# Reshaping a minibinder for prophage CP4-57 integrase

The target was prophage CP4-57 integrase from Erwiniaceae.

Target sequence: MARQTKPLNNTEVKNAKVAGRALVLYDGDALELQVTPGGSKLWRFRYYKPFTRKRAMISFGSYPSVSLSEPRQNRESARALLSKDVNPQEH

Starting binder sequence: MSPEEEDELFDDIHNYLFGIFVDIVNLLRRQGKISKKEKESAIKILDNLFNELEDLWDDYKEENQ

This is the structural model for those sequences.
């Protein structure tokens, strides 16, 4: 049975902070909130490159300048590019 | 160390270093040393660099299975 990750809510994003090492919170569907040692909150998207299938990440900006809804839209756009075998990092 | 444990260690270190570099960029931005556009460009450079590091890690795993 696969472990399920429920989507983040705005309160969880607002209150996220480092607890030692870098903290990663998962929104589901490969969208992550990474909390840096300095306390920055970074939206990043995990994917596999077309053709080579190697894993990669791209950044969608920082919370709070970029709210939770915007990186979810960026994820949808990136997934559309991937369905066309286009690397979102190169688009 | 198991392949899973090695992969977790790589991910932990990779994420931690990426975060430190972003923190440096943010410090420069807050101090007015770089523009918003320069910060955005720096983040793209960091994404590229760290994806290249991940490529090397993936190549290592493929060669040492």
């Amino acid at each position: 049975m696969a472990r399920q990750t429920k989507p983040l809510n705005n309160t969880e994003v607002k209150n996220a902070k480092v607890a030692g090492r870098a903290l990663v919170l998962y929104d589901g569907d490969a969208l992550e909130l990474q909390v840096t040692p300095g306390g920055s909150k970074l939206w990043r998207f995990r994917y596999y490159k077309p053709f080579t299938r190697k894993r990669a990440m791209i950044s969608f900006g920082s919370y709070p300048s970029v709210s939770l809804s915007e990186p979810r839209q960026n994820r949808e756009s990136a997934r559309a590019l991937l369905s066309k075998d286009v690397n979102p990092q190169e688009h | 160390m198991s392949p899973e444990e090695e992969d977790e260690l790589f991910d932990d270190i990779h994420n931690y270093l990426f975060g430190i570099f972003v923190d440096i960029v943010n410090l420069l931005r807050r101090q007015g040393k770089i523009s918003k556009k320069e910060k955005e460009s720096a983040i793209k450079i960091l994404d590229n660099l760290f994806n290249e590091l991940e490529d090397l890690w993936d190549d290592y795993k493929e060669e040492n299975q």

All structures and binding effects described here were predicted by computation, and none was measured.

## Step 1: Position 51

The starting sequence, as the first working design, received arginine in place of Asn51. This second-helix asparagine had rested against the target's Ala56 and hydrogen-bonded to its Gln89 and Met57 backbone. The replacement was predicted to diminish binding. No reliable bound arrangement emerged, perhaps because long, charged arginine could not reproduce the short amide's hydrogen bonds.

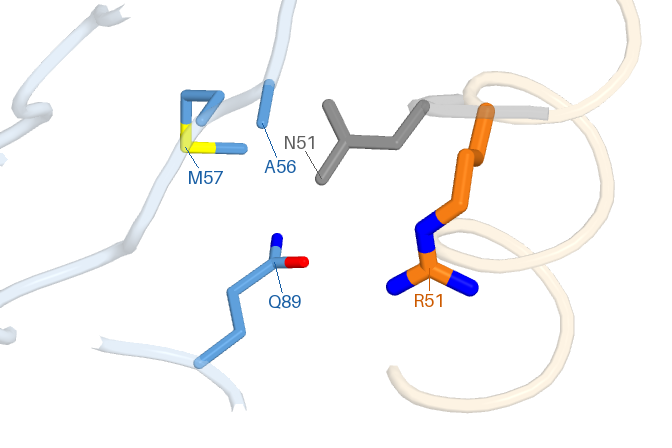
Arginine (orange) in place of binder Asn51 (gray), with target Ala56, Met57 and Gln89 (blue). In every panel, a dashed line is a polar contact in that particular model; some don't hold up in repeat predictions, and the text doesn't count them.

## Step 2: Position 10

Tyrosine was tried in place of Phe10, a first-helix binder residue that grazed target Arg55. Predicted binding was essentially unchanged, and phenylalanine stayed. The new ring was just as peripheral, although binder His14 gained a hydrogen bond to target Arg44.

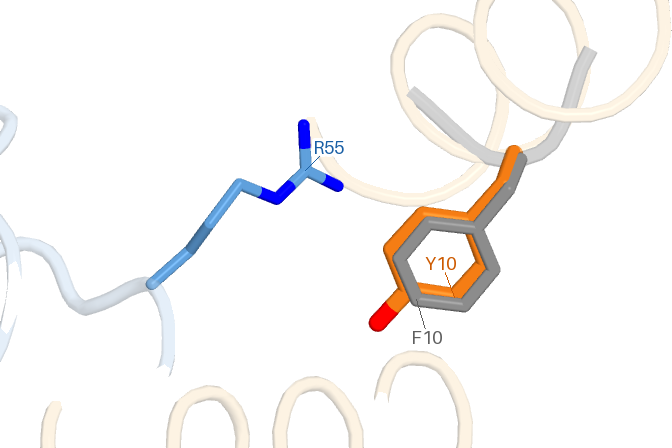
Tyrosine in place of binder Phe10, with target Arg55.

## Step 3: Positions 19 and 47

The binder received alanine in place of Gly19 and histidine in place of Asp47. The glycine had brushed target Thr36 and Pro37. The aspartate had formed a salt bridge with target Arg44, lain against Ile58 and hydrogen-bonded to the side chain and backbone of Ser59. Together, the replacements were predicted to destabilize the complex. The binder could not be placed with confidence, and neither replacement could be blamed alone.

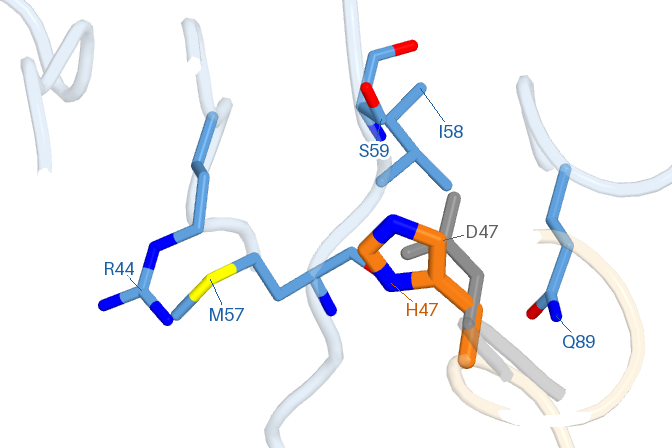
Histidine in place of binder Asp47, with target Arg44, Ile58 and Ser59.

## Step 4: Position 54

Next came tyrosine in place of Glu54, a second-helix binder residue that had formed salt bridges with target Arg46 and Arg55. This was predicted to boost binding and entered the working design. The tyrosine hydrogen-bonded to target Arg46 and lay against Arg55 and Met57. Its ring probably buried more surface while its hydroxyl preserved a polar link.

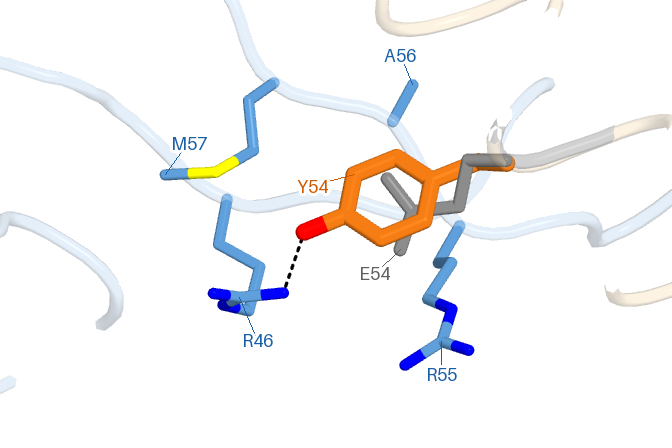
Tyrosine in place of binder Glu54, with target Arg46, Arg55 and Met57.

## Step 5: Position 47

Lysine in place of binder Asp47 reversed the charge facing target Arg44, Ile58 and Ser59. The reversal was predicted to diminish binding sharply and was discarded. Lysine merely leaned on target Ser59, and binder Asn48 and Asn51 lost their hydrogen bonds to target Gln89. A positive amine could neither pair with arginine nor accept hydrogen bonds, which likely explained the cost.

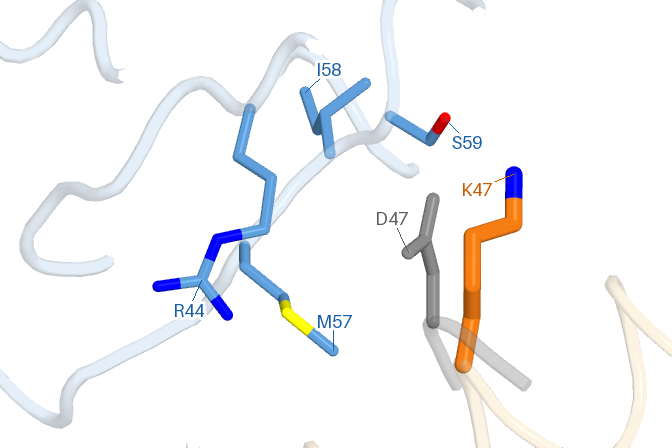
Lysine in place of binder Asp47, with target Arg44, Ile58 and Ser59.

## Step 6: Position 43

The second helix took valine in place of Ile43, which had only skimmed target Ser59. The modelled complex was about as stable as before, so isoleucine remained. Valine made the same faint contact, suggesting that the missing carbon had contributed little.

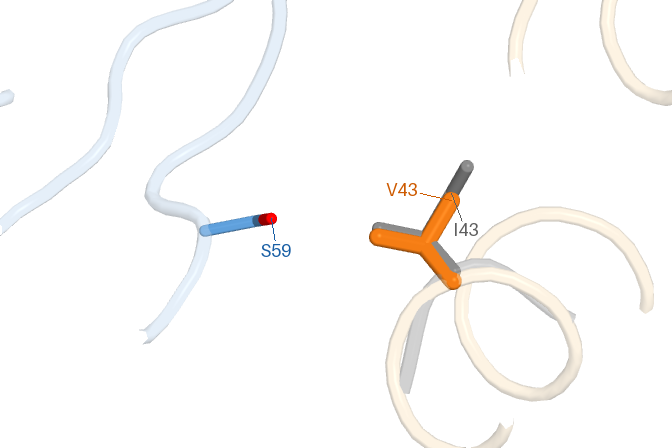
Valine in place of binder Ile43, with target Ser59.

## Step 7: Position 15

Aspartate went in place of binder Asn15, whose backbone had hydrogen-bonded to target Gln34. Predicted binding held level, and the replacement was not kept. The aspartate retained that bond and formed salt bridges with target Arg44 and Arg46, but binder Asp47 and Asp11 lost theirs to the same arginines. The added charge apparently just redistributed existing partners.

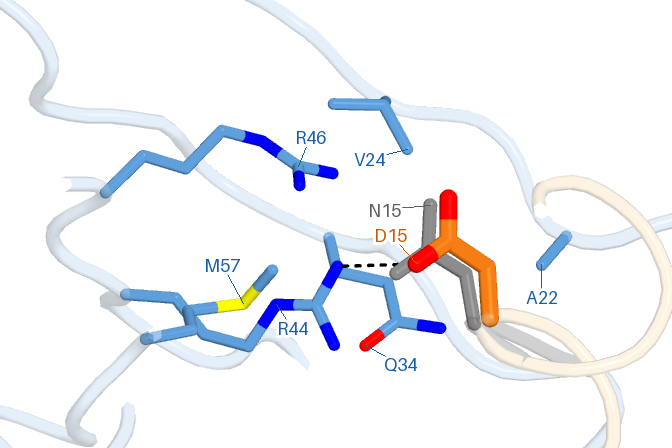
Aspartate in place of binder Asn15, with target Gln34, Arg44 and Arg46.

## Step 8: Position 18

This step put glycine in place of binder Phe18, whose ring had sat against target Leu42 and Arg44. It was predicted to destabilize the complex and was dropped. Glycine made no lasting target contact. Lost packing was a likely cause, and glycine's flexibility may also have loosened the first helix.

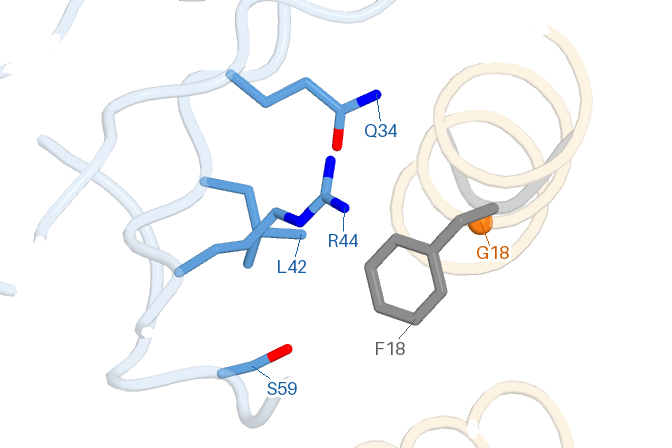
Glycine in place of binder Phe18, with target Leu42 and Arg44.

## Step 9: Position 43

Phenylalanine in place of binder Ile43 enlarged the side chain that skimmed target Ser59. With no appreciable change in predicted binding, the working design stood. The ring reached target Leu42, while binder Asp47 lost its salt bridge to target Arg44, so gains and losses may have cancelled.

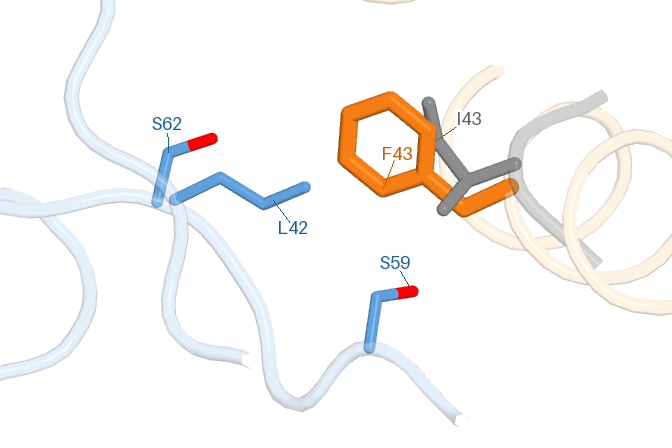
Phenylalanine in place of binder Ile43, with target Leu42, Ser59 and Ser62.

## Step 10: Positions 47 and 62

The binder took asparagine in place of Asp47 and glycine in place of Glu62. The aspartate had engaged target Arg44, Ile58 and Ser59, whereas the glutamate had no regular partner. The pair was predicted to destabilize the complex greatly and was rejected. Asparagine made only a hydrogen bond to the target's Met57 backbone, and glycine remained unengaged. Losing the aspartate's network was a plausible cause, though an effect of glycine on the helix could not be excluded.

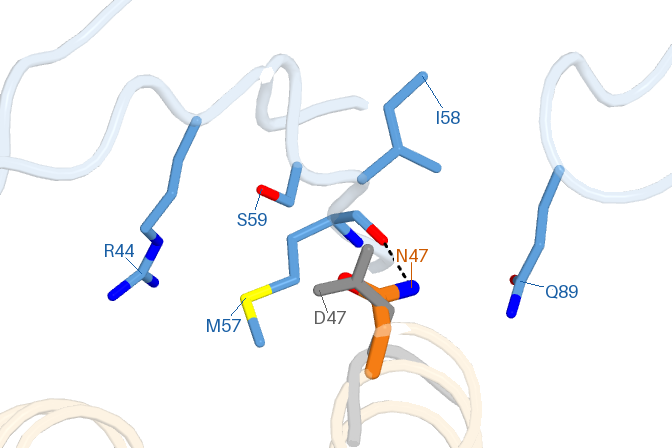
Asparagine in place of binder Asp47, with target Arg44, Met57 and Ser59.

## Step 11: Position 47

Serine in place of binder Asp47 set a small hydroxyl where the carboxylate had met target Arg44 and Ser59. Binding was predicted to diminish, and aspartate was retained. Serine only brushed target Met57 and Ser59. Every alternative tried here had failed to reproduce the aspartate's contacts, suggesting that polarity alone was insufficient.

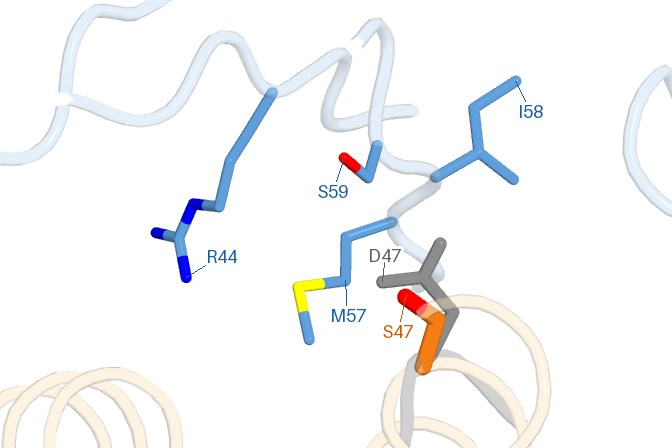
Serine in place of binder Asp47, with target Arg44, Met57 and Ser59.

## Step 12: Position 55

Proline was introduced in place of binder Asp55, the salt-bridge partner of target Lys49. The replacement was predicted to destabilize the complex and was set aside. The bridge disappeared, and proline scarcely reached target Lys54. Because proline lacks the backbone amide hydrogen that helices rely on, it may have distorted the second helix.

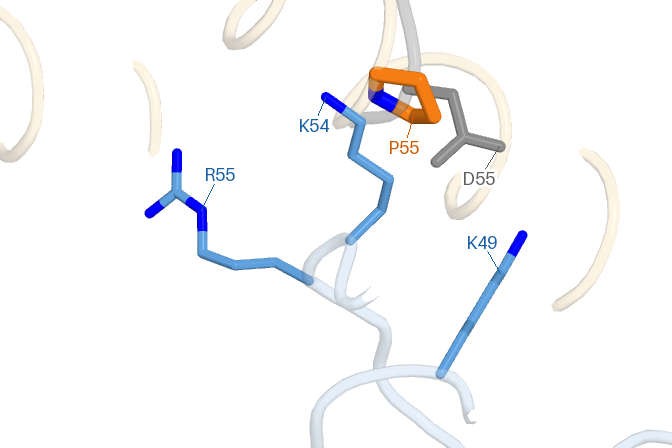
Proline in place of binder Asp55, with target Lys49, Lys54 and Arg55.

## Step 13: Position 62

Near the binder's C-terminus, arginine went in place of Glu62, which had no persistent target contact. The predicted effect on binding was negligible, and glutamate stayed. Arginine lay near the like charge of target Lys54, but any repulsion at this fringe appeared unimportant.

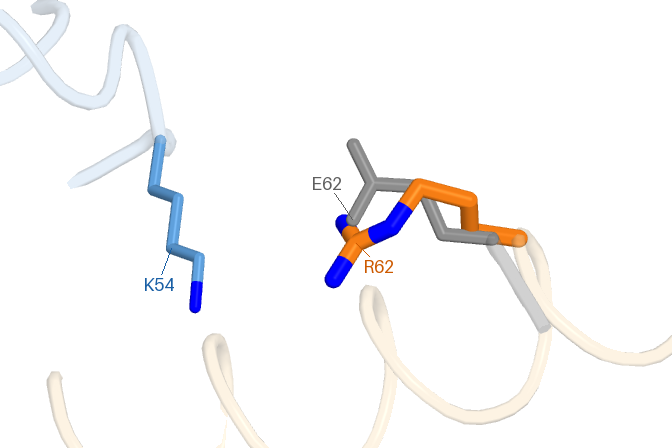
Arginine in place of binder Glu62, with target Lys54.

## Step 14: Position 13

The first helix received glutamate in place of Ile13, which had not consistently touched the target. This replacement was predicted to boost binding greatly and joined the working design. Glutamate formed a salt bridge with Arg21 in a target loop, and no contact was lost elsewhere. Unlike the acid in step 7, it seemed to add an attraction without displacing another.

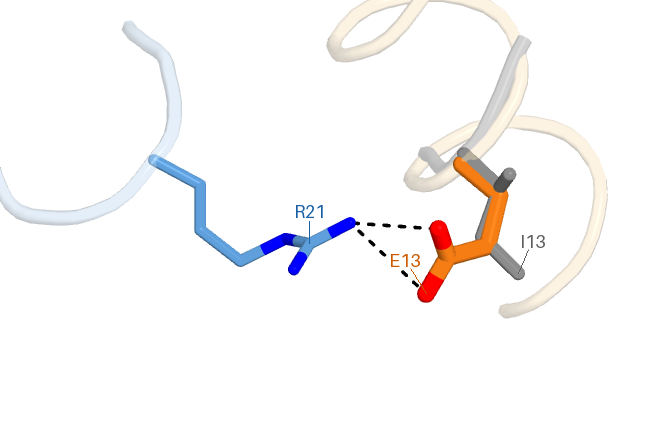
Glutamate in place of binder Ile13, with target Arg21.

## Step 15: Positions 11 and 15

The binder received glutamate in place of Asp11 and threonine in place of Asn15. The aspartate had paired with target Arg46, and the asparagine's backbone had hydrogen-bonded to target Gln34. The combination was predicted to stabilize the complex, and both replacements were carried forward. Glutamate bridged target Arg46 and Arg55, while threonine nestled against target Gln34. The longer acid's reach or the new packing could have helped, but neither was tested alone.

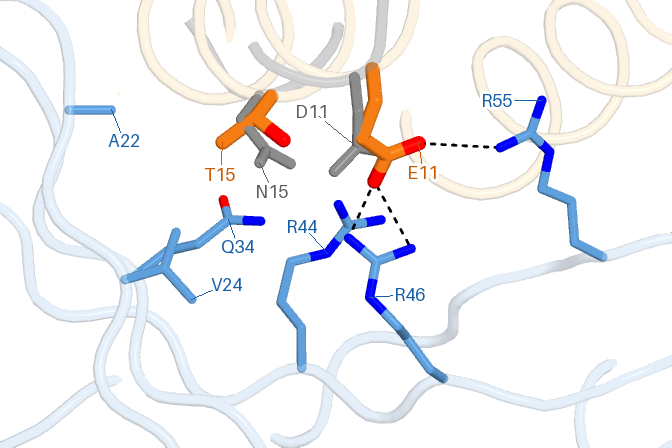
Glutamate and threonine in place of binder Asp11 and Asn15, with target Gln34, Arg46 and Arg55.

## Step 16: Positions 17 and 26

Alanine in place of binder Leu17 was combined with aspartate in place of binder Asn26. The leucine had lacked a steady target partner, and the asparagine had hydrogen-bonded to target Ser40. Predicted stability hardly moved, so neither was adopted. Alanine stayed out of contact and aspartate kept the hydrogen bond, probably leaving the interface much as it was.

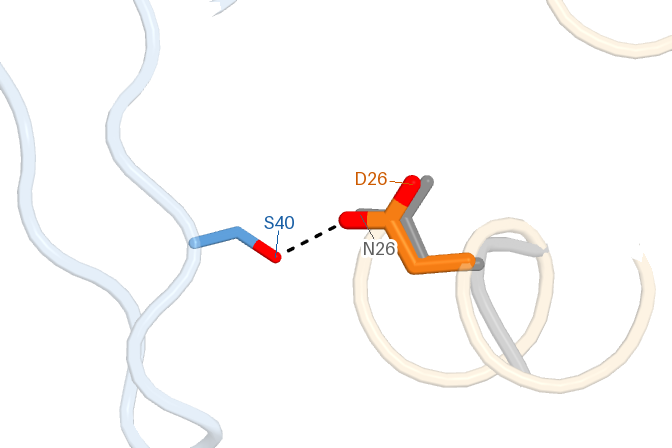
Aspartate in place of binder Asn26, with target Ser40.

## Step 17: Position 55

Serine was tried in place of binder Asp55, which had paired with target Lys49. Binding was predicted to stay about the same, and the working design kept aspartate. Serine only grazed target Lys49 and Lys54. The salt bridge thus seemed dispensable, supporting a backbone explanation for proline's cost in step 12.

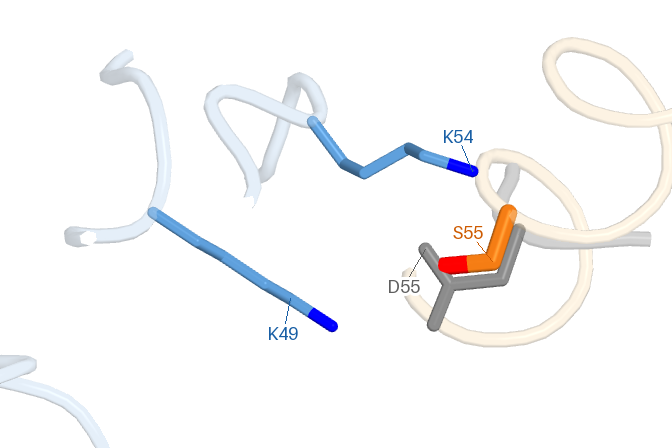
Serine in place of binder Asp55, with target Lys49 and Lys54.

## What the predictions favored

The best design carried glutamate in place of both Asp11 and Ile13, threonine in place of Asn15 and tyrosine in place of Glu54. Together these were predicted to boost binding greatly over the start, and the interface was modelled with confidence.

Final binder sequence: MSPEEEDELFEDEHTYLFGIFVDIVNLLRRQGKISKKEKESAIKILDNLFNELYDLWDDYKEENQ

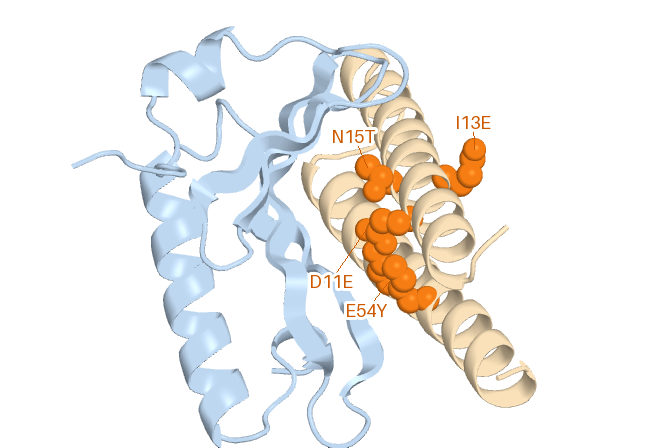
The final complex, with the target pale blue, the binder pale orange and side chains differing from the start as orange spheres.

On the binder's first helix, the predictions favored acids that reached the target's arginines: Glu13 for target Arg21, and Glu11, tested only alongside Thr15, for target Arg46 and Arg55. They also favored keeping the bulky ring of binder Phe18 against target Leu42 and Arg44. Binder Asp23 hydrogen-bonded to target Thr36, Gly38 and Ser40, but was never varied.

On the second helix, they favored aspartate at position 47, asparagine over arginine at 51 and tyrosine's hydroxyl-bearing ring at 54. The aspartate's hydrogen bonds to target Ser59 may have mattered especially, since its salt bridge vanished in steps 7 and 9 without net cost. Binder positions 10, 43 and 62 tolerated the single replacements tried.

The predictions argued against replacing binder Asp47, particularly with lysine, and against glycine at position 18 or proline at 55. Even on this positively charged surface, an extra acid brought no predicted gain when it only took partners from other binder residues.